The target is the cell filamentation protein Fic.

Target sequence: MASHINTDIIFYSSPNGNIRVEVLYENETFWLTQKRMAELFGVEVNTINYHLKEIFKSGELQEDRTIRKIRTTAEDGKKYLTSFYNLDAIIAVGYRVNSFQATQFRIWATAVLREFGIKGSK

Starting minibinder sequence: SEEERLRAEIYRRAAEAERRIKKRYDPRIAEAERRGDFEEARRLRREMRGRRMAIVDAAVEALETGEFEETYPLLEELAQ

All structures and binding effects described here are computed, not measured.

## Position 11

The first mutant has alanine in place of Tyr11, which lies on the binder's first helix and rests against target Pro15, Gln104 and Ile107. For predicted binding, the mutation is neutral, and the starting design remains the current lead. Alanine only grazes target Thr103, Gln104 and Ile107, so the ring's packing appears dispensable here.

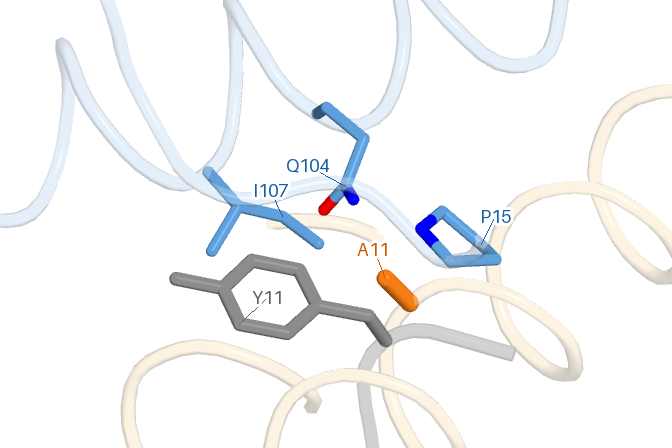
Alanine (orange) in place of Tyr11 (gray), with target Pro15, Gln104 and Ile107 in blue. Each close-up shows one of several predicted models, with close polar atoms joined by dashes; the text goes by what most predictions agree on, which may be fewer bonds.

## Position 60

Aspartate stands in place of Val60, a second-helix residue nestled among target Ile107, Thr110, Ala111 and Arg114. Against the current lead, modelled binding is weaker, and valine stays. No reliable bound structure emerges, but a carboxylate on so short a side chain may be costly to bury beside nonpolar groups.

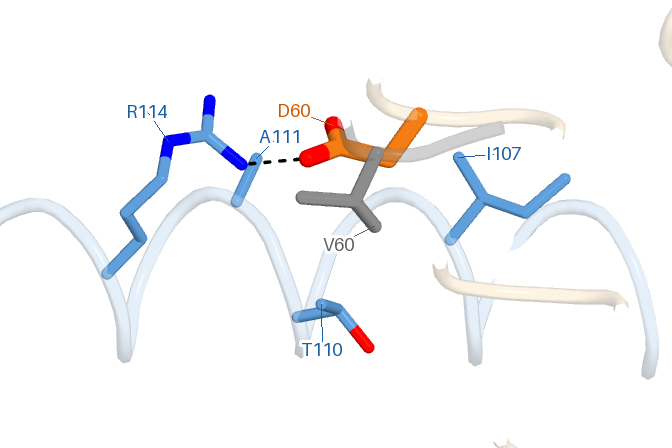
Aspartate in place of Val60, with target Ile107, Thr110, Ala111 and Arg114.

## Positions 18 and 60

Consider leucine in place of Glu18 together with alanine in place of Val60. The first-helix glutamate hydrogen-bonds to target Thr103 and pairs with Arg106, while the valine covers the target patch around Ile107. Predicted affinity is greatly lowered, and neither mutation is kept. The complex cannot be modelled with confidence, and lost polar bonds, reduced packing or both could be responsible.

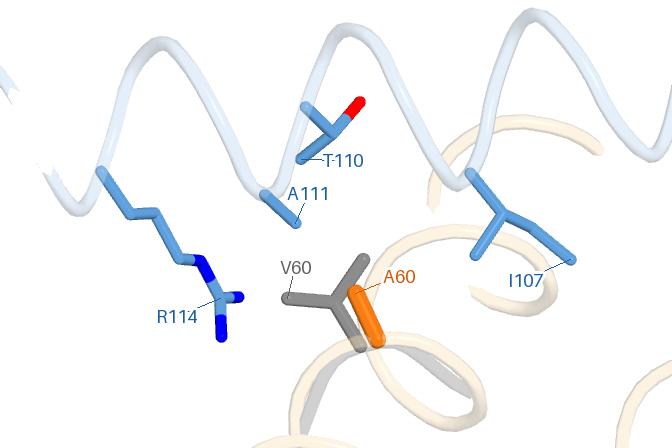
Alanine in place of Val60, overlaid on the earlier pose, with target Ile107, Thr110, Ala111 and Arg114.

## Position 15

Glycine goes in place of Ala15, whose methyl group meets target Phe100 and Thr103 from the first helix. Computed binding improves, and this mutant becomes the current lead. Glycine just brushes Thr103, and binder Arg52 takes over from Met53 against target Tyr95. Removing the methyl may let the helices settle more comfortably on the target.

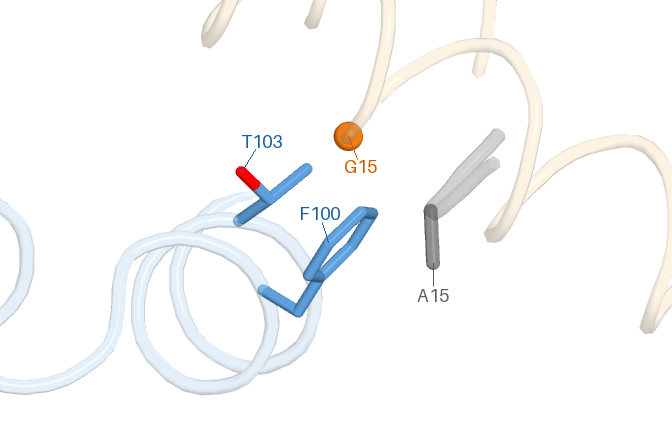
Glycine in place of Ala15, with target Phe100 and Thr103.

## Positions 33 and 53

This mutant carries glutamine in place of Glu33, which has no steady partner on the target, and tryptophan in place of Met53, which grazes target Arg106 from the second helix. What the pair does is sharply reduce predicted binding, so it is discarded. The binder's placement becomes uncertain. Crowding by the indole is plausible, though the two mutations are not tested separately.

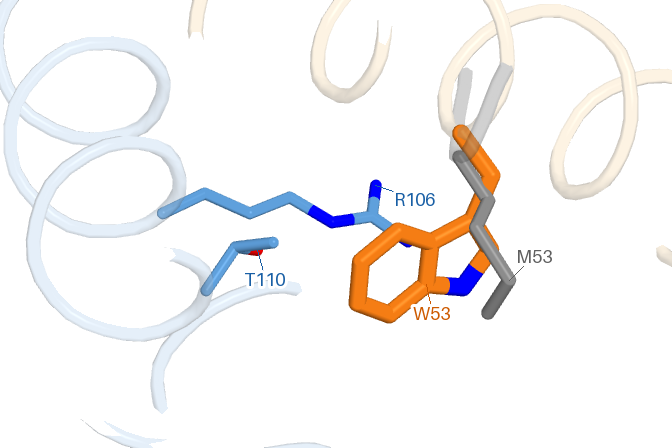
Tryptophan in place of Met53, with target Arg106 and Thr110.

## Positions 52 and 64

The second helix receives methionine in place of Arg52 and arginine in place of Glu64. Arg52 lies against target Tyr95, near the like charge of target Arg106, and Glu64 forms a salt bridge with target Arg114. The mutant is expected to bind far more avidly than the current lead, and replaces it.

Met52 keeps the Tyr95 contact, and binder Lys22 gains one with target Arg96. Arg64 has no steady partner, and binder Glu61 also loses its bridge to Arg114. Relief of repulsion at position 52 is a likely explanation, but neither mutation can be credited alone.

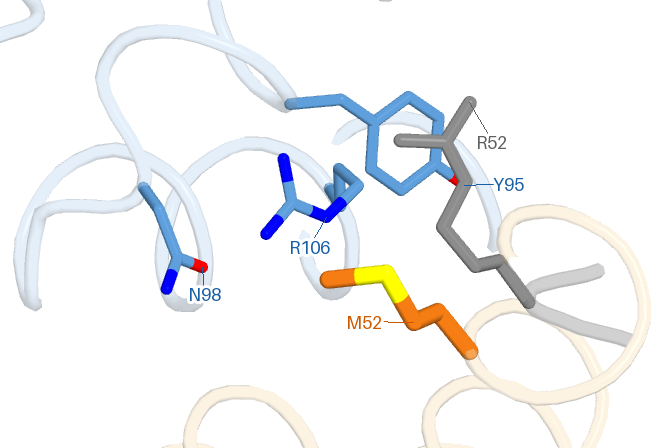
Methionine in place of Arg52, with target Tyr95, Asn98 and Arg106.

## Position 60 again

Glutamate is put in place of Val60, which still touches target Ile107, Thr110, Ala111 and Arg114. For modelled binding, the mutation is neutral, and valine is retained. The glutamate gives up Ile107 and bridges to Arg114, while binder Asp57 loses its own bridge there. Its longer reach may explain why it is tolerated where aspartate is not, although it largely trades one ion pair for another.

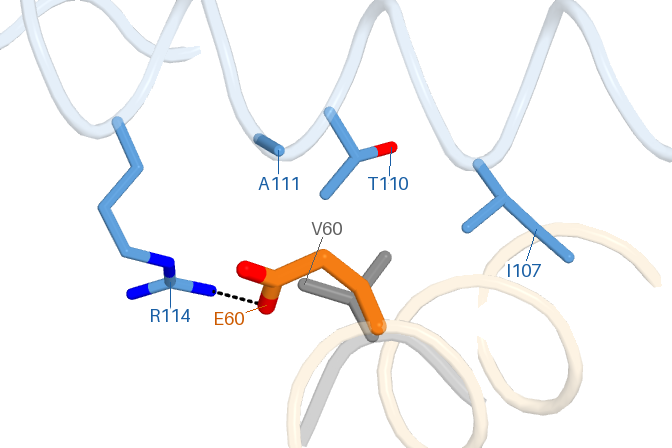
Glutamate in place of Val60, with target Ile107, Thr110, Ala111 and Arg114.

## Position 49

Tyrosine appears in place of Arg49, a second-helix residue that pairs with target Glu60 and leans on Tyr95. Compared with the current lead, predicted binding is equivalent, and arginine stays. Tyrosine touches both target residues and hydrogen-bonds to Glu60, apparently making up for the lost salt bridge.

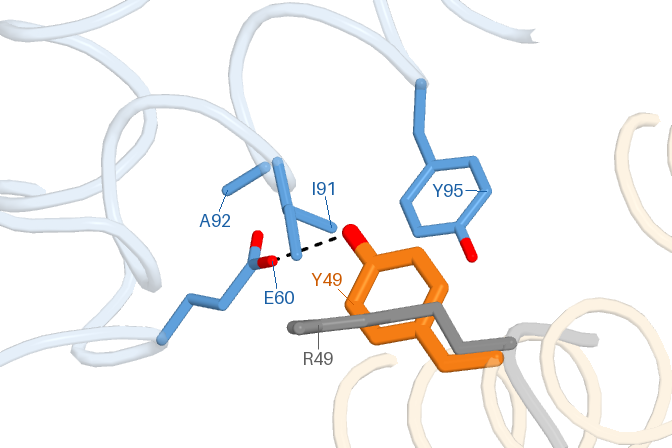
Tyrosine in place of Arg49, with target Glu60, Ile91, Ala92 and Tyr95.

## Position 56

Consider isoleucine in place of Val56, which sits on the second helix against target Arg106, Ile107 and Thr110. Computed affinity is neither raised nor lowered, so the current lead stands. Isoleucine meets the same residues, and binder Glu61 regains its bridge to target Arg114. The site seems to accept an extra carbon without rewarding it.

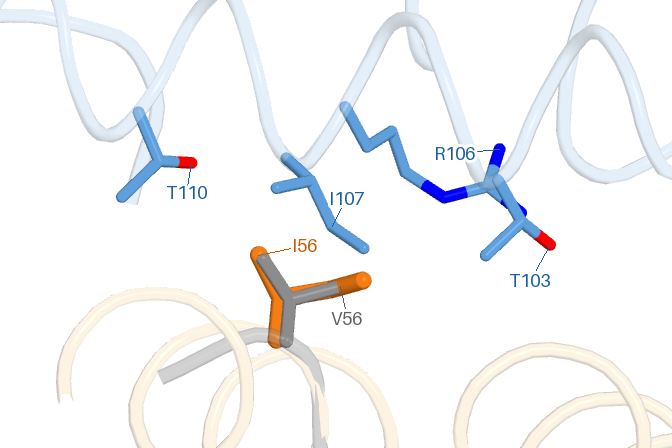
Isoleucine in place of Val56, with target Thr103, Arg106, Ile107 and Thr110.

## Positions 22 and 57

Here isoleucine in place of Lys22 accompanies tryptophan in place of Asp57. The first-helix lysine lies along target Arg96 and Asn98, and the second-helix aspartate pairs with target Arg114. Predicted binding deteriorates severely, and both mutations are dropped. With no dependable model of the complex, the cause is unclear, though exchanging a salt bridge for a bulky ring may contribute.

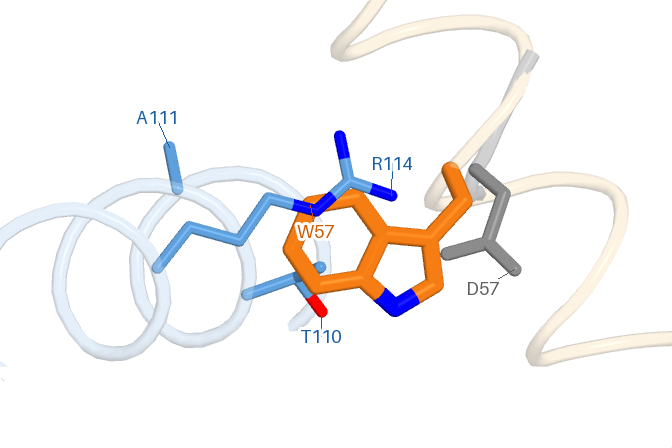
Tryptophan in place of Asp57, overlaid on the earlier pose, with target Thr110, Ala111 and Arg114.

## Position 18

Lysine in place of Glu18 reverses the charge of a residue bonded to target Thr103 and Arg106. Its effect is to reduce modelled binding steeply, and glutamate is kept. The binder finds no well-defined position, probably because attraction to Arg106 has turned into repulsion.

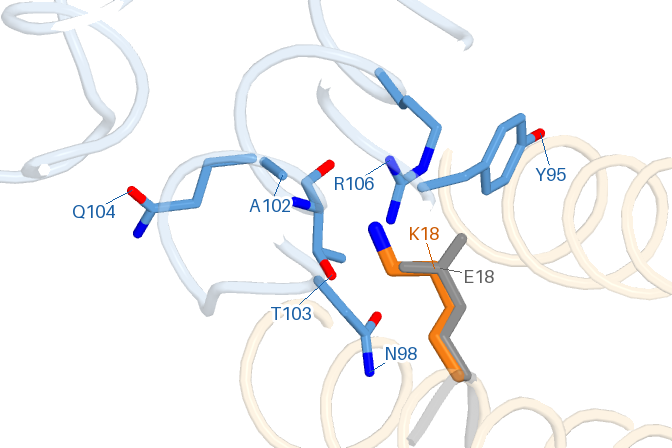
Lysine in place of Glu18, overlaid on the earlier pose, with target residues including Tyr95, Thr103 and Arg106.

## Position 53

Glutamine goes in place of Met53, which now only skims target Tyr95 and Thr110. The mutant is predicted to bind more avidly and becomes the current lead. Gln53 hydrogen-bonds to target Arg106 and Thr110, suggesting that an amide suits this polar spot better than a loosely held methionine.

Other contacts shift too. Binder Glu18 and Lys22 now engage target Tyr95, Lys22 leaves target Arg96 and Asn98, and binder Arg42 loses a hydrogen bond to the backbone of target Ser58.

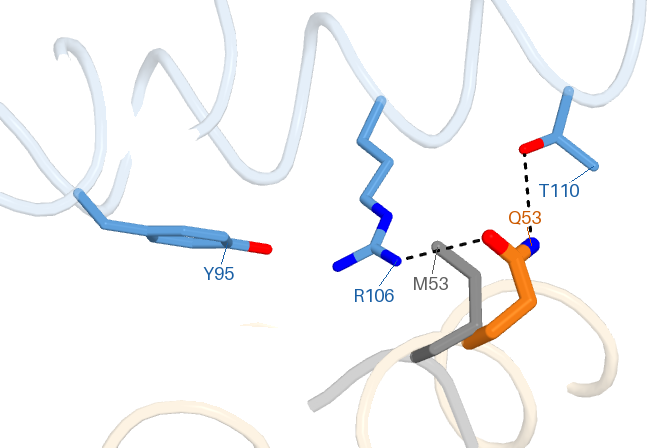
Glutamine in place of Met53, with target Tyr95, Arg106 and Thr110.

## Position 63

This mutant has isoleucine in place of Leu63, a second-helix residue in glancing contact with target Ile107. Against the current lead, computed binding is weaker, and leucine stays. Isoleucine touches Ile107 just as lightly, while distant binder Lys22 loses target Tyr95. The local contacts do not explain the result.

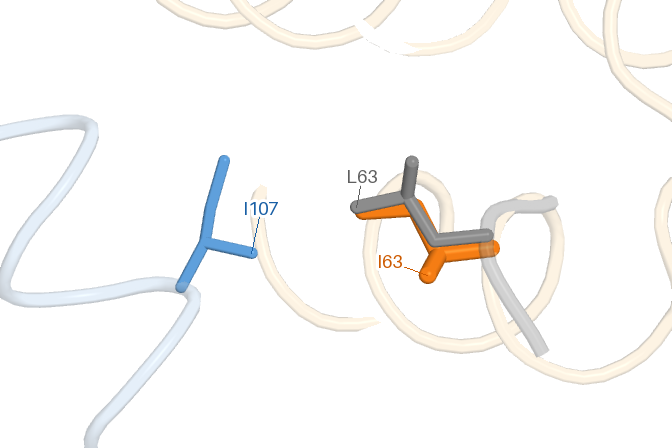
Isoleucine in place of Leu63, with target Ile107.

## Positions 11 and 14

Consider asparagine in place of Tyr11 with threonine in place of Ala14, both on the first helix. The tyrosine covers target Pro15, Gln104 and Ile107, and the alanine scarcely reaches target Thr103 and Ile107. Predicted affinity is greatly lowered, and the pair is set aside.

Asn11 meets target Phe100 and Gln104, Thr14 presses on Thr103 and Ile107, and binder Glu18 loses its hold on target Tyr95 and its packing against Thr103. Since alanine at position 11 is tolerated in the starting design, crowding by threonine is a reasonable suspicion, but asparagine may share the blame.

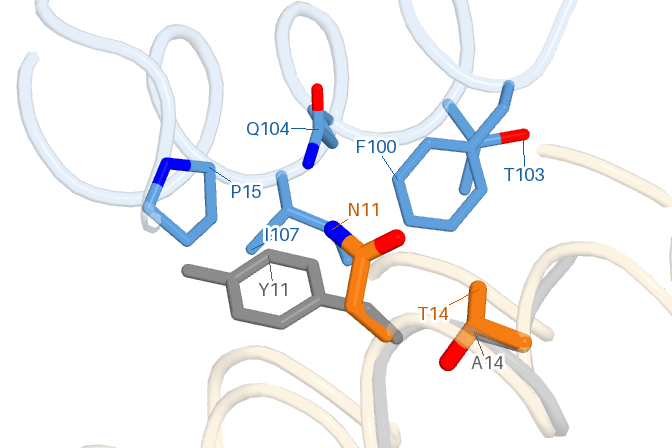
Asparagine in place of Tyr11 and threonine in place of Ala14, with target Pro15, Phe100, Thr103, Gln104 and Ile107.

## Position 15 again

Isoleucine stands in place of Gly15, which makes only faint contact with target Thr103. Modelled binding deteriorates, and glycine is retained. Isoleucine lies against target Phe100 and Thr103, as alanine does. Both fare worse than glycine, which suggests that room for a close approach matters more here than added contact.

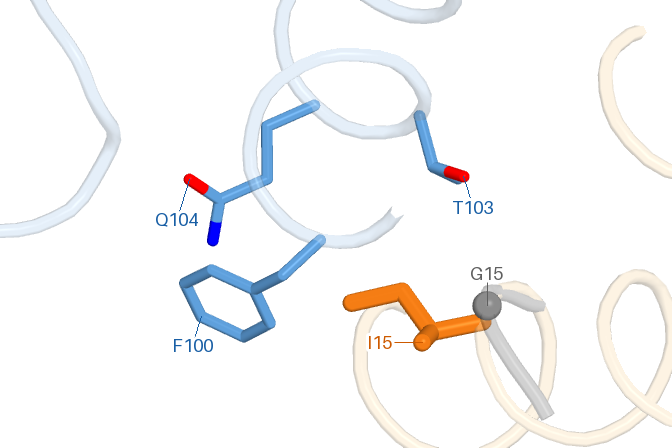
Isoleucine in place of Gly15, with target Phe100, Thr103 and Gln104.

## Positions 57 and 59

The second helix takes histidine in place of Asp57, a salt-bridge partner of target Arg114, and leucine in place of Ala59, which abuts target Ile107. What these mutations do is cut predicted binding heavily, and neither is adopted. The bound arrangement is unresolved, so the lost charge and the added bulk both remain possible causes.

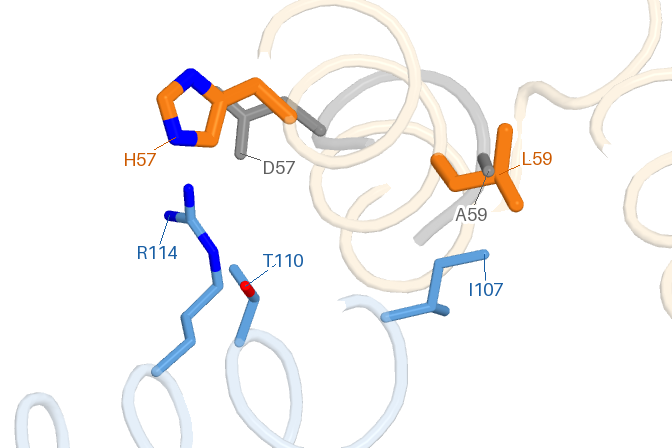
Histidine in place of Asp57 and leucine in place of Ala59, overlaid on the earlier pose, with target Ile107, Thr110 and Arg114.

## The resulting design

The best design overall has glycine in place of Ala15, methionine in place of Arg52, glutamine in place of Met53 and arginine in place of Glu64. It is predicted to bind far better than the starting design, and its interface is modelled with confidence.

Final sequence: SEEERLRAEIYRRAGEAERRIKKRYDPRIAEAERRGDFEEARRLRREMRGRMQAIVDAAVEALRTGEFEETYPLLEELAQ

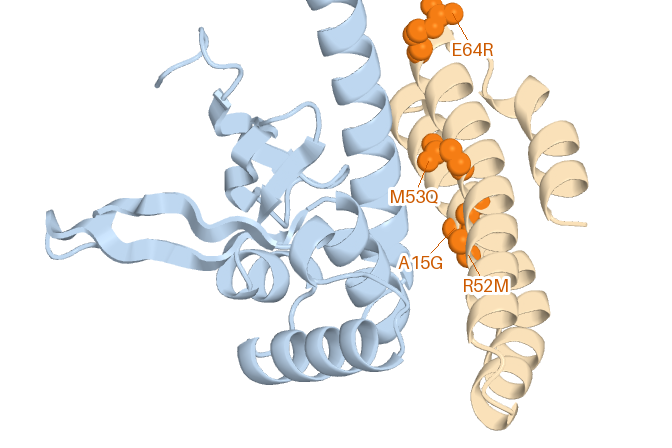
The final complex, with the target pale blue, the binder pale orange and the side chains that differ from the start as orange spheres.

## What Fic asks of a binder

The predictions favor a binder that covers target Ile107 and Thr110 with compact nonpolar side chains and offers acidic or polar partners to the flanking arginines. Binder Val56, Ala59 and Val60 supply the packing, with isoleucine tolerated at 56 and glutamate at 60. Binder Glu18 and Gln53 engage target Arg106, while binder Asp57 and Glu61 pair with target Arg114. Glycine is preferred at binder position 15, and an uncharged Met52 against target Tyr95 is favored, at least together with binder Arg64.

The predictions argue against a positive charge at binder position 18, bulk at 15, aspartate at 60 and isoleucine at 63. Larger side chains at 14 and 59 and rings at 53 and 57 also call for caution, although that evidence comes only from double mutants.